The target is a VCBS repeat protein from Pelolinea submarina, possibly one domain of it: MYVLPSTGAAFGAAQKWSDGVCQQGCFYADVTGDGLADFIAHDNDGLNVLPSTGSSFGPYSNWSGGPVACDEGCYFADADGDGKADFIAQDMDGIYVLLSNGSSFGAPANCTNGTTVLCDLGCFLGDVTGNGAADFIAQDDDGIWVVPAQ
The starting design is a minibinder of 86 residues: DIPDEVLETARASGRQESAVIILRYILDNARRGEPVDLSEVRRLSGLNEVSRSNLRKQVEYGQRSIQKFFARKGVEFRPLEIIDDN

Predicted starting complex, target first:
């Protein structure tokens, strides 16, 4: 994995930060809360996190303690407003959140009471309610639907 | 057995029991060559307050989840026809 650091006006020379690979998906978010986006590998054994040092990623550790499913979409955003990115899984029965405590992810919690969410025209994360926590936003043919944080 | 692994992974991932029941029903009907009957899905899963269109979408997503799991094992899964006329 290579990083081209921003100079504030352009991107600098490529630097190798990791040999790490992702089996099911690669993500970058500040899950530790230190202001540096971390590398998250979604693998067959779950979510492996390689914290950023500002010049490299690693060492890795499994933060989910087991497999994680997000077959309709996998996202990272600060869902509880604590300054750490959380894992958000869209699956057949709705939206699950796994909260970061800075060193691991918590148990999945279904935030849609077992009702699936339709994202035919897109799924998005953002704080549209103004409470400091990212909301899940689904767009379909009937309109724009908001699943508020909490 | 790939179907058993699908169900074991769903449980290990902390999925709700209704989701596991729907996946099992799809896998059982695929083995028998039978379509998915939405009224039977509702009866088995107990999702009595979920709209018909939402329940159908849960089945569609469930079939995609199975298809992705089978594909990681190098096996094709063809989604079943969904009957929702009851």
């Amino acid at each position: 994995m290579y990083v081209l650091p921003s100079t504030g006006a352009a991107f600098g020379a490529a630097q190798k930060w990791s040999d790490g690979v992702c089996q099911q998906g690669c993500f970058y978010a500040d899950v530790t809360g230190d202001g540096l986006a971390d590398f998250i590998a979604h693998d067959n054994d779950g979510l492996n996190v390689l914290p950023s040092t500002g010049s490299s990623f690693g060492p890795y550790s499994n933060w989910s303690g087991g497999p994680v499913a997000c077959d309709e979409g996998c996202y990272f955003a600060d869902a509880d407003g604590d300054g750490k990115a959380d894992f958000i899984a869209q699956d057949m029965d709705g939206i699950y959140v796994l909260l970061s405590n800075g060193s691991s992810f918590g148990a999945p919690a279904n935030c849609t009471n077992g009702t699936t969410v339709l994202c035919d025209l897109g799924c998005f994360l953002g704080d549209v309610t103004g409470n400091g926590a990212a909301d899940f936003i689904a767009q379909d043919d009937d309109g724009i639907w908001v699943v508020p944080a909490q | 057995d790939i179907p058993d692994e699908v169900l074991e992974t769903a449980r290990a991932s902390g999925r709700q029991e209704s989701a596991v029941i729907i996946l099992r029903y799809i896998l059982d009907n695929a083995r028998r060559g039978e379509p998915v009957d939405l009224s039977e899905v509702r009866r088995l899963s107990g999702l009595n307050e979920v709209s018909r269109s939402n329940l159908r979408k849960q089945v569609e997503y469930g079939q995609r989840s199975i298809q992705k799991f089978f594909a990681r094992k190098g096996v094709e899964f063809r989604p079943l026809e969904i009957i929702d006329d009851n």
Structures and outcomes here are all computed, not measured: the effect of each sequence change is inferred from how a structure prediction model scores the interface.

Q: R15 and Q16 sit side by side in a loop of the binder. R15 hydrogen-bonds to the backbone of the target's A69, forms a salt bridge with D91, and packs against A69, D91 and Y96. Q16 hydrogen-bonds to the target's D93, packs on N110, and uses its own backbone to hydrogen-bond to Y96. True or false: the double mutant R15L + Q16N is a weaker binder of the target.
A: True; it is predicted to be weaker, and the starting design remains the working design. The model gives no reliable placement for either new side chain, so there are no new contacts to read. Leucine has no charge to offer the target's D91, which probably hurts, but the two mutations came together and the share of each is unknown.

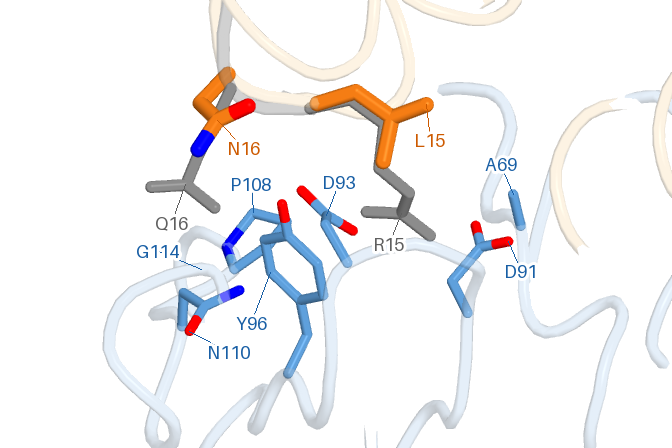
R15L and Q16N, with the variant laid onto the earlier design's pose: old side chains in gray, new ones in orange, and target residues including A69, D91, Y96 and N110 in blue. Only one of the repeated predictions is pictured each time, with dashes for its possible hydrogen bonds; a bond that most other predictions lack is treated as absent in the text.

Q: S13, in helix 1 of the binder, hydrogen-bonds to the backbone of the target's P67. N54, in helix 4, hydrogen-bonds to the backbone of the target's T116. Does S13Q + N54R weaken the interaction between the binder and the target?
A: No, the interaction is predicted to tighten, and both mutations are carried forward. R54 now forms a salt bridge with the target's D140 and packs on L118, while Q13 only grazes the P67 to A69 stretch and P108. Nearby, R15 adds a salt bridge with D93. A positive side chain facing D140 is a likely contributor, though the pair was never split.

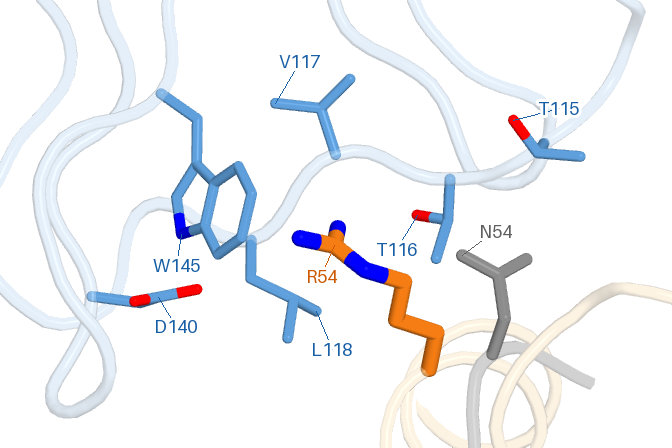
N54R near the target's T116, L118 and D140.

Q: A10 lies in helix 1 of the binder and has no steady contact with the target. Tag the A10K mutant with one of: better, worse, tie.
A: Better, by the model's prediction, so K10 joins the working design. The new lysine forms salt bridges with two target residues, D71 and D91. A few contacts disappear elsewhere, among them the salt bridge between R15 and D93. The likely reason for the gain is charge: a positive side chain now sits beside two acidic ones, where alanine offered nothing.

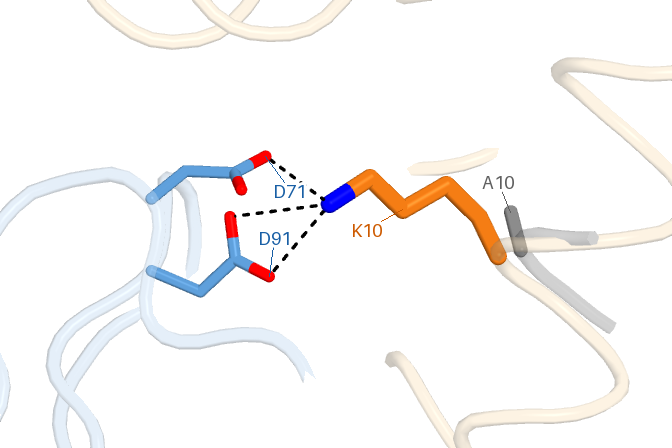
A10K beside the target's D71 and D91.

Q: R15 is still in its loop, hydrogen-bonded to the backbone of the target's A69, salt-bridged to D91, and packed on D91 and Y96. R15K keeps the positive charge but changes the side chain that carries it. Does this mutant outperform the working design at binding?
A: No, it is predicted to underperform, and R15 stays. The surprise is that K15 keeps every one of those contacts, and Q58 even gains a hydrogen bond to the backbone of the target's M92. The listed contacts therefore don't explain the loss. Charge alone does not seem to be enough here.

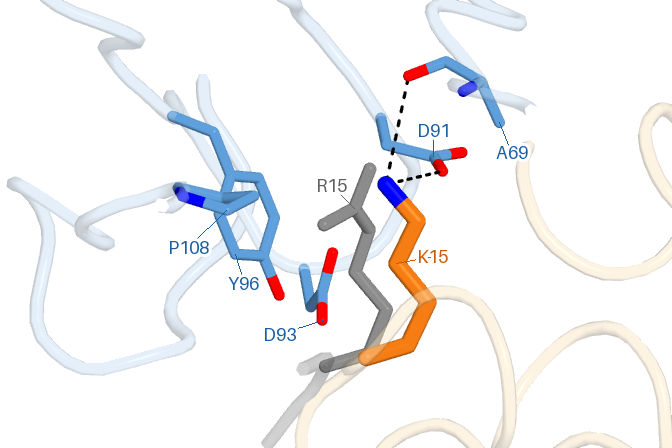
R15K near the target's A69, D91 and Y96.

Q: S65, in helix 4 of the binder, hydrogen-bonds to the target's D71. Does S65D weaken or strengthen binding to the target?
A: It weakens it, according to the prediction, and S65 is kept. D65 still packs against the target's D71, but the hydrogen bond is gone, and the new negative charge lies close to three others on the target: D71, E72 and D91. Repulsion between like charges is the probable cause. Small packing gains by Q13 and K57 do not make up for it.

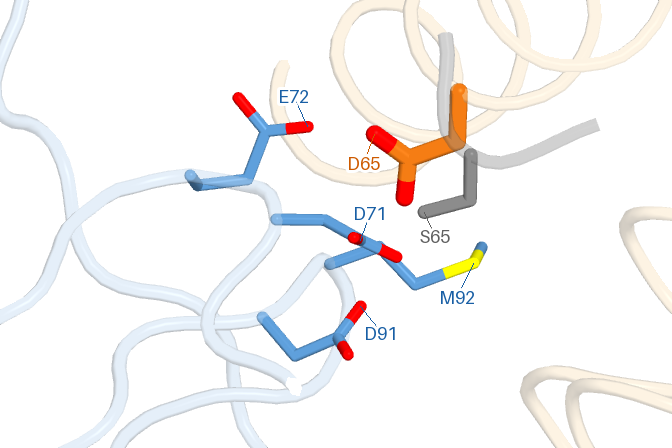
S65D near the target's D71, E72 and D91.

Q: Three binder residues change at once. Q13, in helix 1, lightly touches the target's A69, D91 and P108. Q58, in helix 4, packs on M92 and T116, and Y61, in the same helix, packs on E72 and M92. True or false: Q13W + Q58F + Y61N gives a weaker binder.
A: True, and by a wide margin in the prediction; none of the three is kept. The model cannot place the new side chains with any confidence. Swapping Y61 for asparagine removes a large aromatic ring that covers M92, while the other two mutations add bulk, and any of these could be responsible. The trial cannot say which.

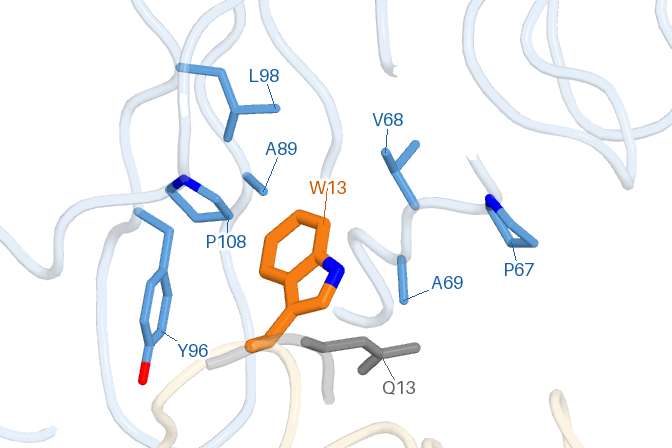
Q13W near the target's P67, V68, A69 and P108.

Q: Helix 4 of the binder takes three mutations. K57 packs on the target's L118 and forms a salt bridge with D120; Y61 packs on E72 and M92; S65 hydrogen-bonds to D71. Does K57R + Y61D + S65R weaken the interaction between the binder and the target?
A: Yes, it is predicted to weaken it greatly, and the working design is unchanged. Once more, no trustworthy pose emerges for the new residues. Y61D is a plausible culprit, since it trades an aromatic ring for a negative charge beside the target's E72, but the three mutations are not separated.

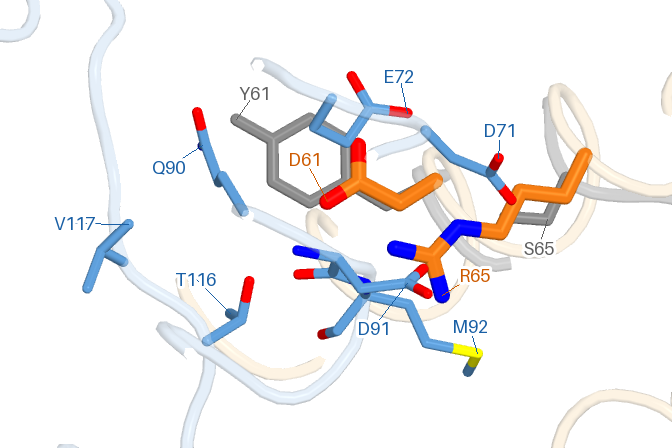
Y61D and S65R near the target's D71, E72 and M92, with the variant laid onto the earlier design's pose.

Q: V6, in helix 1 of the binder, has no steady contact with the target. L23, in helix 2, packs on the target's M92. K68, in helix 4, hydrogen-bonds to the backbone of D71. Tag the V6F + L23Y + K68R mutant: better, worse or tie?
A: Better, as predicted, and all three mutations are carried forward. F6 still makes no steady contact, and Y23 packs on M92 as leucine did. R68 keeps the hydrogen bond to the backbone of D71 and adds packing and a salt bridge with that residue. Q16 also shifts, now packing on Y96 and N110. The extra salt bridge may help, but the credit cannot be divided.

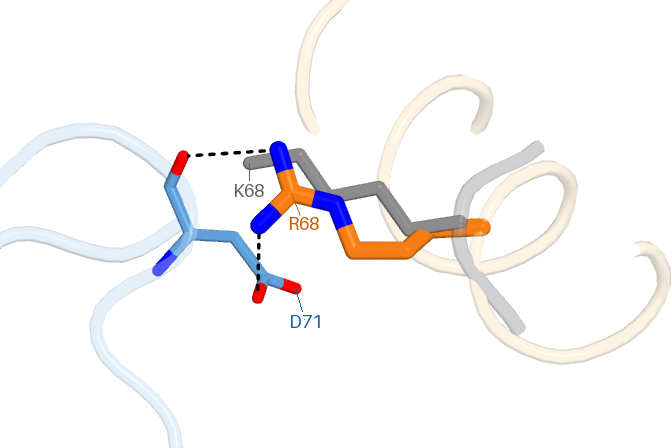
K68R beside the target's D71.

Q: Y23, now in helix 2 of the working design, packs on the target's M92. Does the Y23I mutant outperform the working design?
A: No, it is expected to underperform, so Y23 stays. I23 still packs on M92, but the hydrogen bonds that Q16 and Q58 make to the backbone of the target's G114 are both lost. Tyrosine's larger aromatic side chain probably covers the methionine better than isoleucine does. This isolates tyrosine over isoleucine, though not tyrosine over the original leucine.

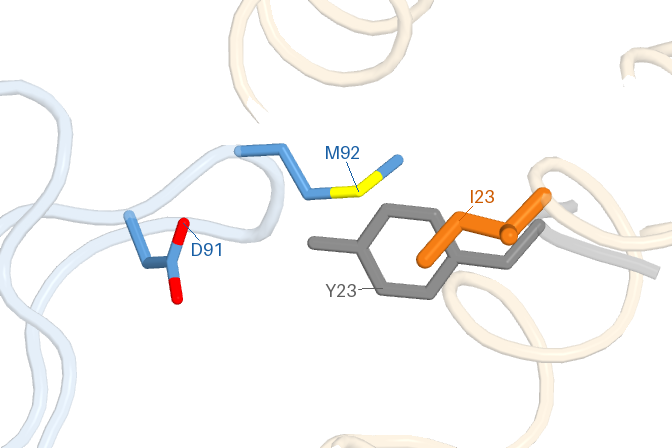
Y23I near the target's D91 and M92.

Q: A19, in helix 2 of the binder, is a small residue packed against the target's D93. Does A19Y weaken or strengthen binding to the target?
A: It weakens it severely in the prediction, and A19 is retained. The model no longer finds a dependable pose for residue 19, so there are no new contacts to describe. Size is the likely problem: alanine already sits against the target, and a much bulkier side chain probably does not fit in the same space.

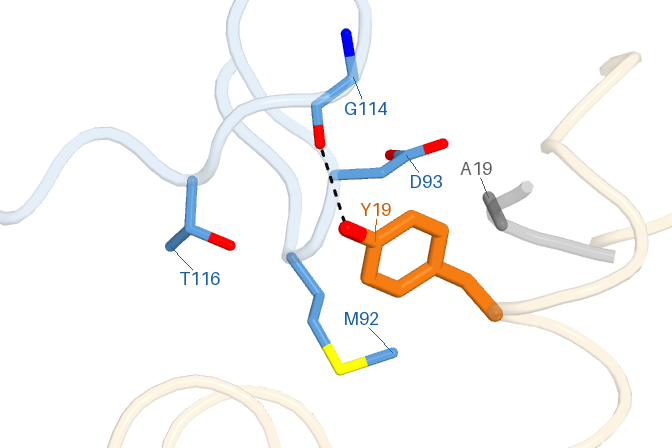
A19Y near the target's M92, D93, G114 and T116.

Q: Q16, in the loop after helix 1 of the binder, packs on the target's Y96 and N110. Its side chain hydrogen-bonds to the backbone of G114, and its own backbone hydrogen-bonds to Y96. True or false: Q16L makes the binder weaker.
A: False; it is predicted to become a stronger binder, and L16 enters the working design. The backbone hydrogen bond to Y96 and the packing on N110 both remain, while the side chain's hydrogen bond to G114 is lost. The contact list alone would not forecast a gain. One possibility is that a nonpolar side chain is less costly to bury here than a polar one.

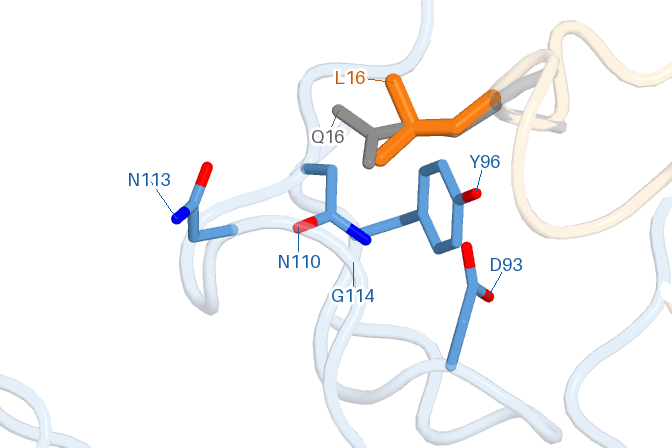
Q16L near the target's Y96, N110 and G114.

Q: L16 packs on the target's N110 and hydrogen-bonds to Y96 through its backbone. Q58, in helix 4 of the binder, packs on M92, D93, T115 and T116 and hydrogen-bonds to the backbone of G114 and T116. S65 hydrogen-bonds to D71. Does L16I + Q58R + S65Y weaken the interaction?
A: Yes, the model predicts a large loss, and all three mutations are dropped. None of the new side chains is placed with confidence. Q58 has the most contacts to lose, so replacing it with a longer, charged residue may be the main damage. That is only a guess while the three remain together.

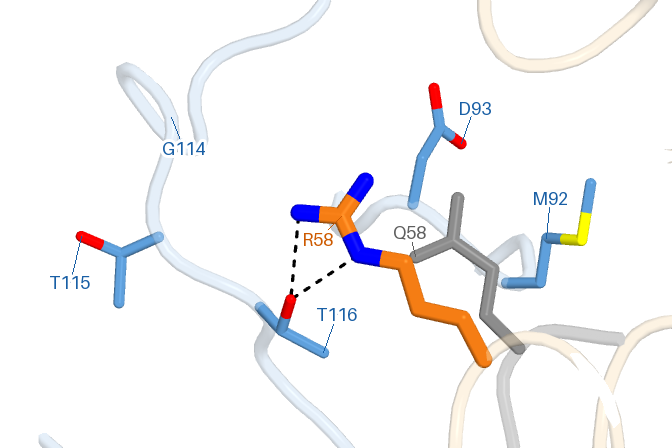
Q58R near the target's M92, D93, G114, T115 and T116.

Q: L16 keeps its packing on the target's N110 and its backbone hydrogen bond to Y96. V50, in another loop of the binder, packs on the target's T115. Tag the L16V + V50T mutant: better, worse or tie?
A: Worse, on the model's prediction, so both original residues stay. V16 and T50 repeat the contacts of the residues they replace, but R15 swaps its hydrogen bond to the backbone of A69 for one to Y96. Valine is smaller than leucine and may fill the site less well. V50T could matter too, and the trial does not tell them apart.

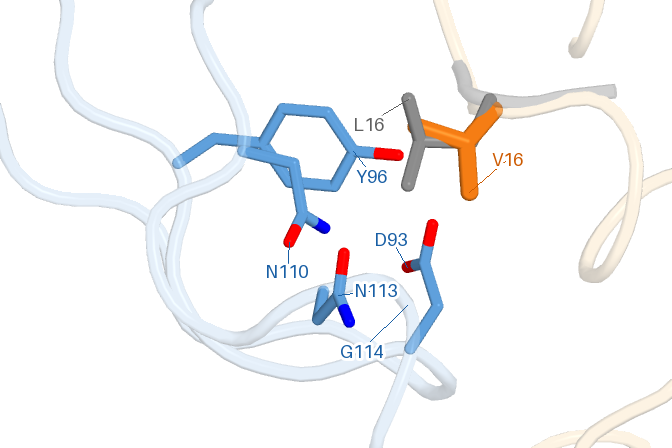
L16V near the target's Y96, N110 and G114.

Q: R15 hydrogen-bonds to the backbone of the target's A69, forms a salt bridge with D91 and packs on Y96. Here R15L is made alone. Does this mutant outperform the working design?
A: No, it is predicted to do worse, and R15 is kept. L15 packs on A69 and Y96 but can form neither the hydrogen bond nor the salt bridge. Q13 picks up contacts with P67 and V68, while the salt bridges from R54 to D140 and from R68 to D71 disappear. Losing the charge opposite D91 is the simplest explanation.

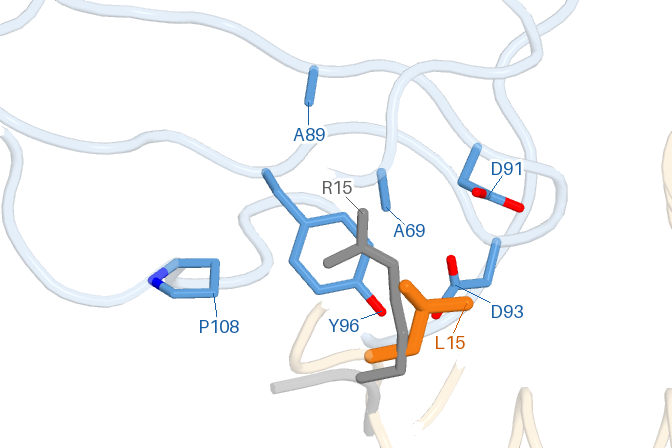
R15L near the target's A69, D91 and Y96.

Q: R54, in helix 4 of the binder, packs on the target's L118 and forms a salt bridge with D140. Does R54S weaken or strengthen binding?
A: It weakens it, and the predicted drop is large; R54 remains. S54 makes only slight contact with T116. Y61 also loses its packing on L118, and R68 trades its salt bridge with D71 for one with E72. Serine is too short and has no charge to pair with D140, which probably accounts for much of the loss.

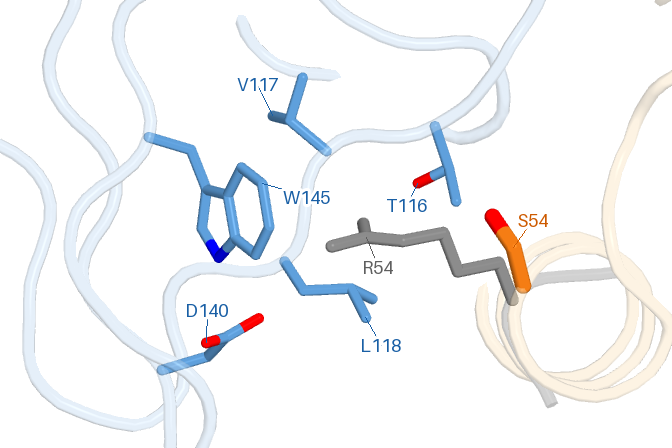
R54S near the target's T116, L118 and D140.

Q: L47, in a loop of the binder, lightly touches the target's N113, G114 and T115. G62, in helix 4, just reaches M92. R68, also in helix 4, packs on D71 and forms a salt bridge with it. True or false: L47S + G62I + R68N is a weaker binder of the target.
A: True, and much weaker by prediction; the working design stands. The model offers no firm placement for the three new residues. R68N gives up a positive charge facing D71, and G62I puts bulk where there was no side chain. Either could do harm, and the result does not single one out.

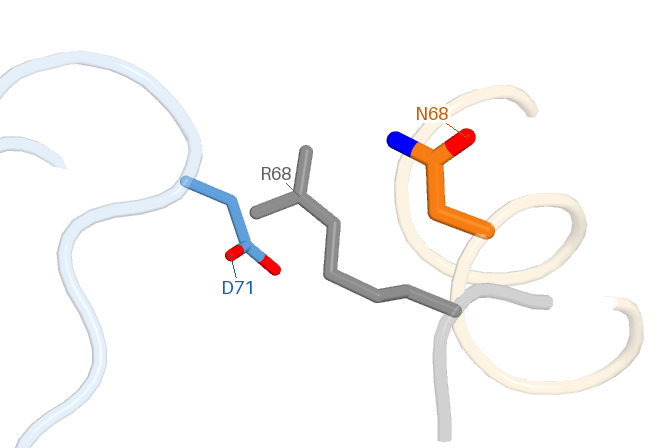
R68N beside the target's D71.

Q: R15, with its hydrogen bond to the backbone of the target's A69, its salt bridge with D91 and its packing on Y96, is changed together with D85, a loop residue of the binder that has no steady contact with the target. Does R15L + D85N weaken the interaction between the binder and the target?
A: Yes, it is predicted to weaken it, and neither mutation is kept. L15 again packs only on A69 and Y96, N85 touches nothing steadily, and R68 loses its contacts with D71. R15L alone was also predicted to be worse, so the lost charge is again the likely reason. D85N does not rescue it.

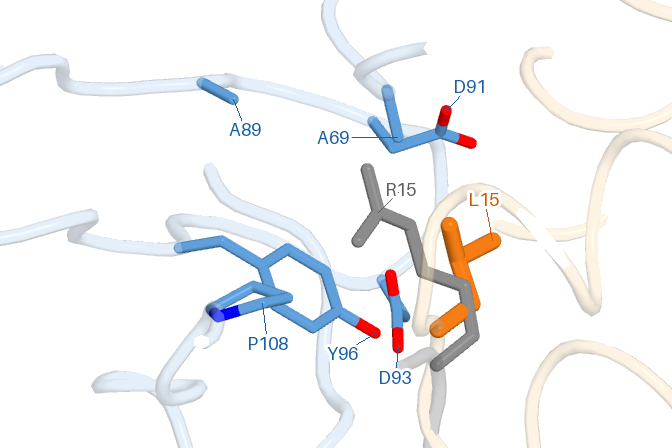
R15L, made together with D85N, near the target's A69, D91 and Y96.

Q: A12, in helix 1 of the binder, has no steady contact with the target. Tag the A12L mutant: better, worse or tie?
A: Tie, as far as the prediction can tell, and the working design keeps A12. L12 makes no steady contact either. R54 gains a hydrogen bond to the backbone of the target's T116, while K10 loses its salt bridge with D91. A residue away from the interface probably has little direct influence on it.

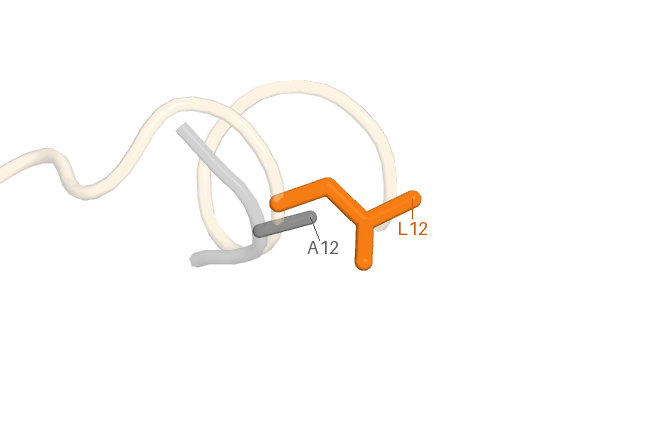
A12L, with no target residue close enough to be drawn.

Q: A71 lies in helix 4 of the binder, again without a steady contact with the target. Does the A71S mutant outperform the working design?
A: No, the two are predicted to perform alike, and A71 stays. S71 makes no steady contact, and no other contact changes. A small residue replaced by another small one, away from the target, gives the model little to respond to.

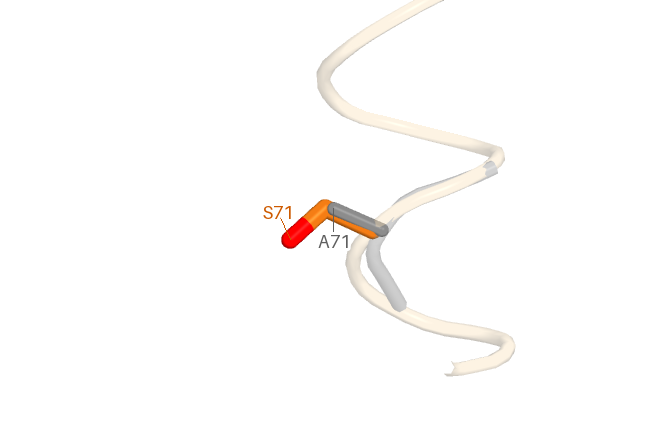
A71S, with no target residue close enough to be drawn.

Q: Which design is the overall best, and how does it compare with the start?
A: It is the working design reached with Q16L, carrying V6F, A10K, S13Q, Q16L, L23Y, N54R and K68R. It is predicted to be a far better binder than the starting design, with a confidently modelled interface. Its sequence is: DIPDEFLETKRAQGRLESAVIIYRYILDNARRGEPVDLSEVRRLSGLNEVSRSRLRKQVEYGQRSIQRFFARKGVEFRPLEIIDDN

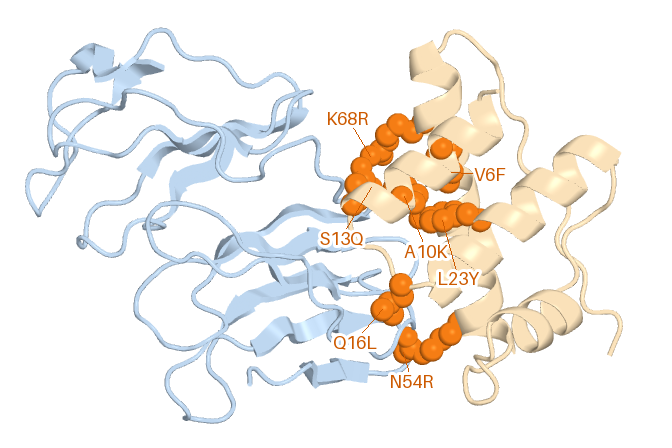
The whole final complex, with the target in pale blue, the binder in pale orange, and the side chains that differ from the start as orange spheres.

Q: What does this target want from a binder?
A: Above all, the predictions favor positive charge facing the target's acidic residues. K10 reaches D71 and D91, R15 reaches D91, R54 reaches D140, R64 reaches E72, and R68 reaches D71. The evidence is firmest at three of these: A10K helps on its own, R54S alone is very costly, and R15 is predicted to be better than either leucine or lysine. Since lysine keeps the contacts of R15 and still loses, arginine itself seems to be preferred there. R68 arrived with other mutations, so its share is less certain, and R64 was never tested.

Q: Where are uncharged side chains favored?
A: Around the target's M92, the predictions favor Y23 over isoleucine and a small residue at position 19, where tyrosine does great harm. Y61 also covers M92, and both mutants that replaced it were much worse, though always alongside other changes. At position 16, leucine is favored over glutamine; valine and isoleucine appeared only in losing combinations. Q58, with its packing and hydrogen bonds around G114 to T116, looks worth keeping, again without a test of its own.

Q: What should a designer avoid?
A: The predictions advise against negative charge near D71, E72 and D91, as S65D shows, and against bulk where the binder already sits tight on the target, as at A19. The small polar S65, which hydrogen-bonds to D71, is the safer choice. Positions with no steady contact, such as A12 and A71, made little difference when changed, but K10 began as just such a position, so one within reach of an acidic patch is still worth trying.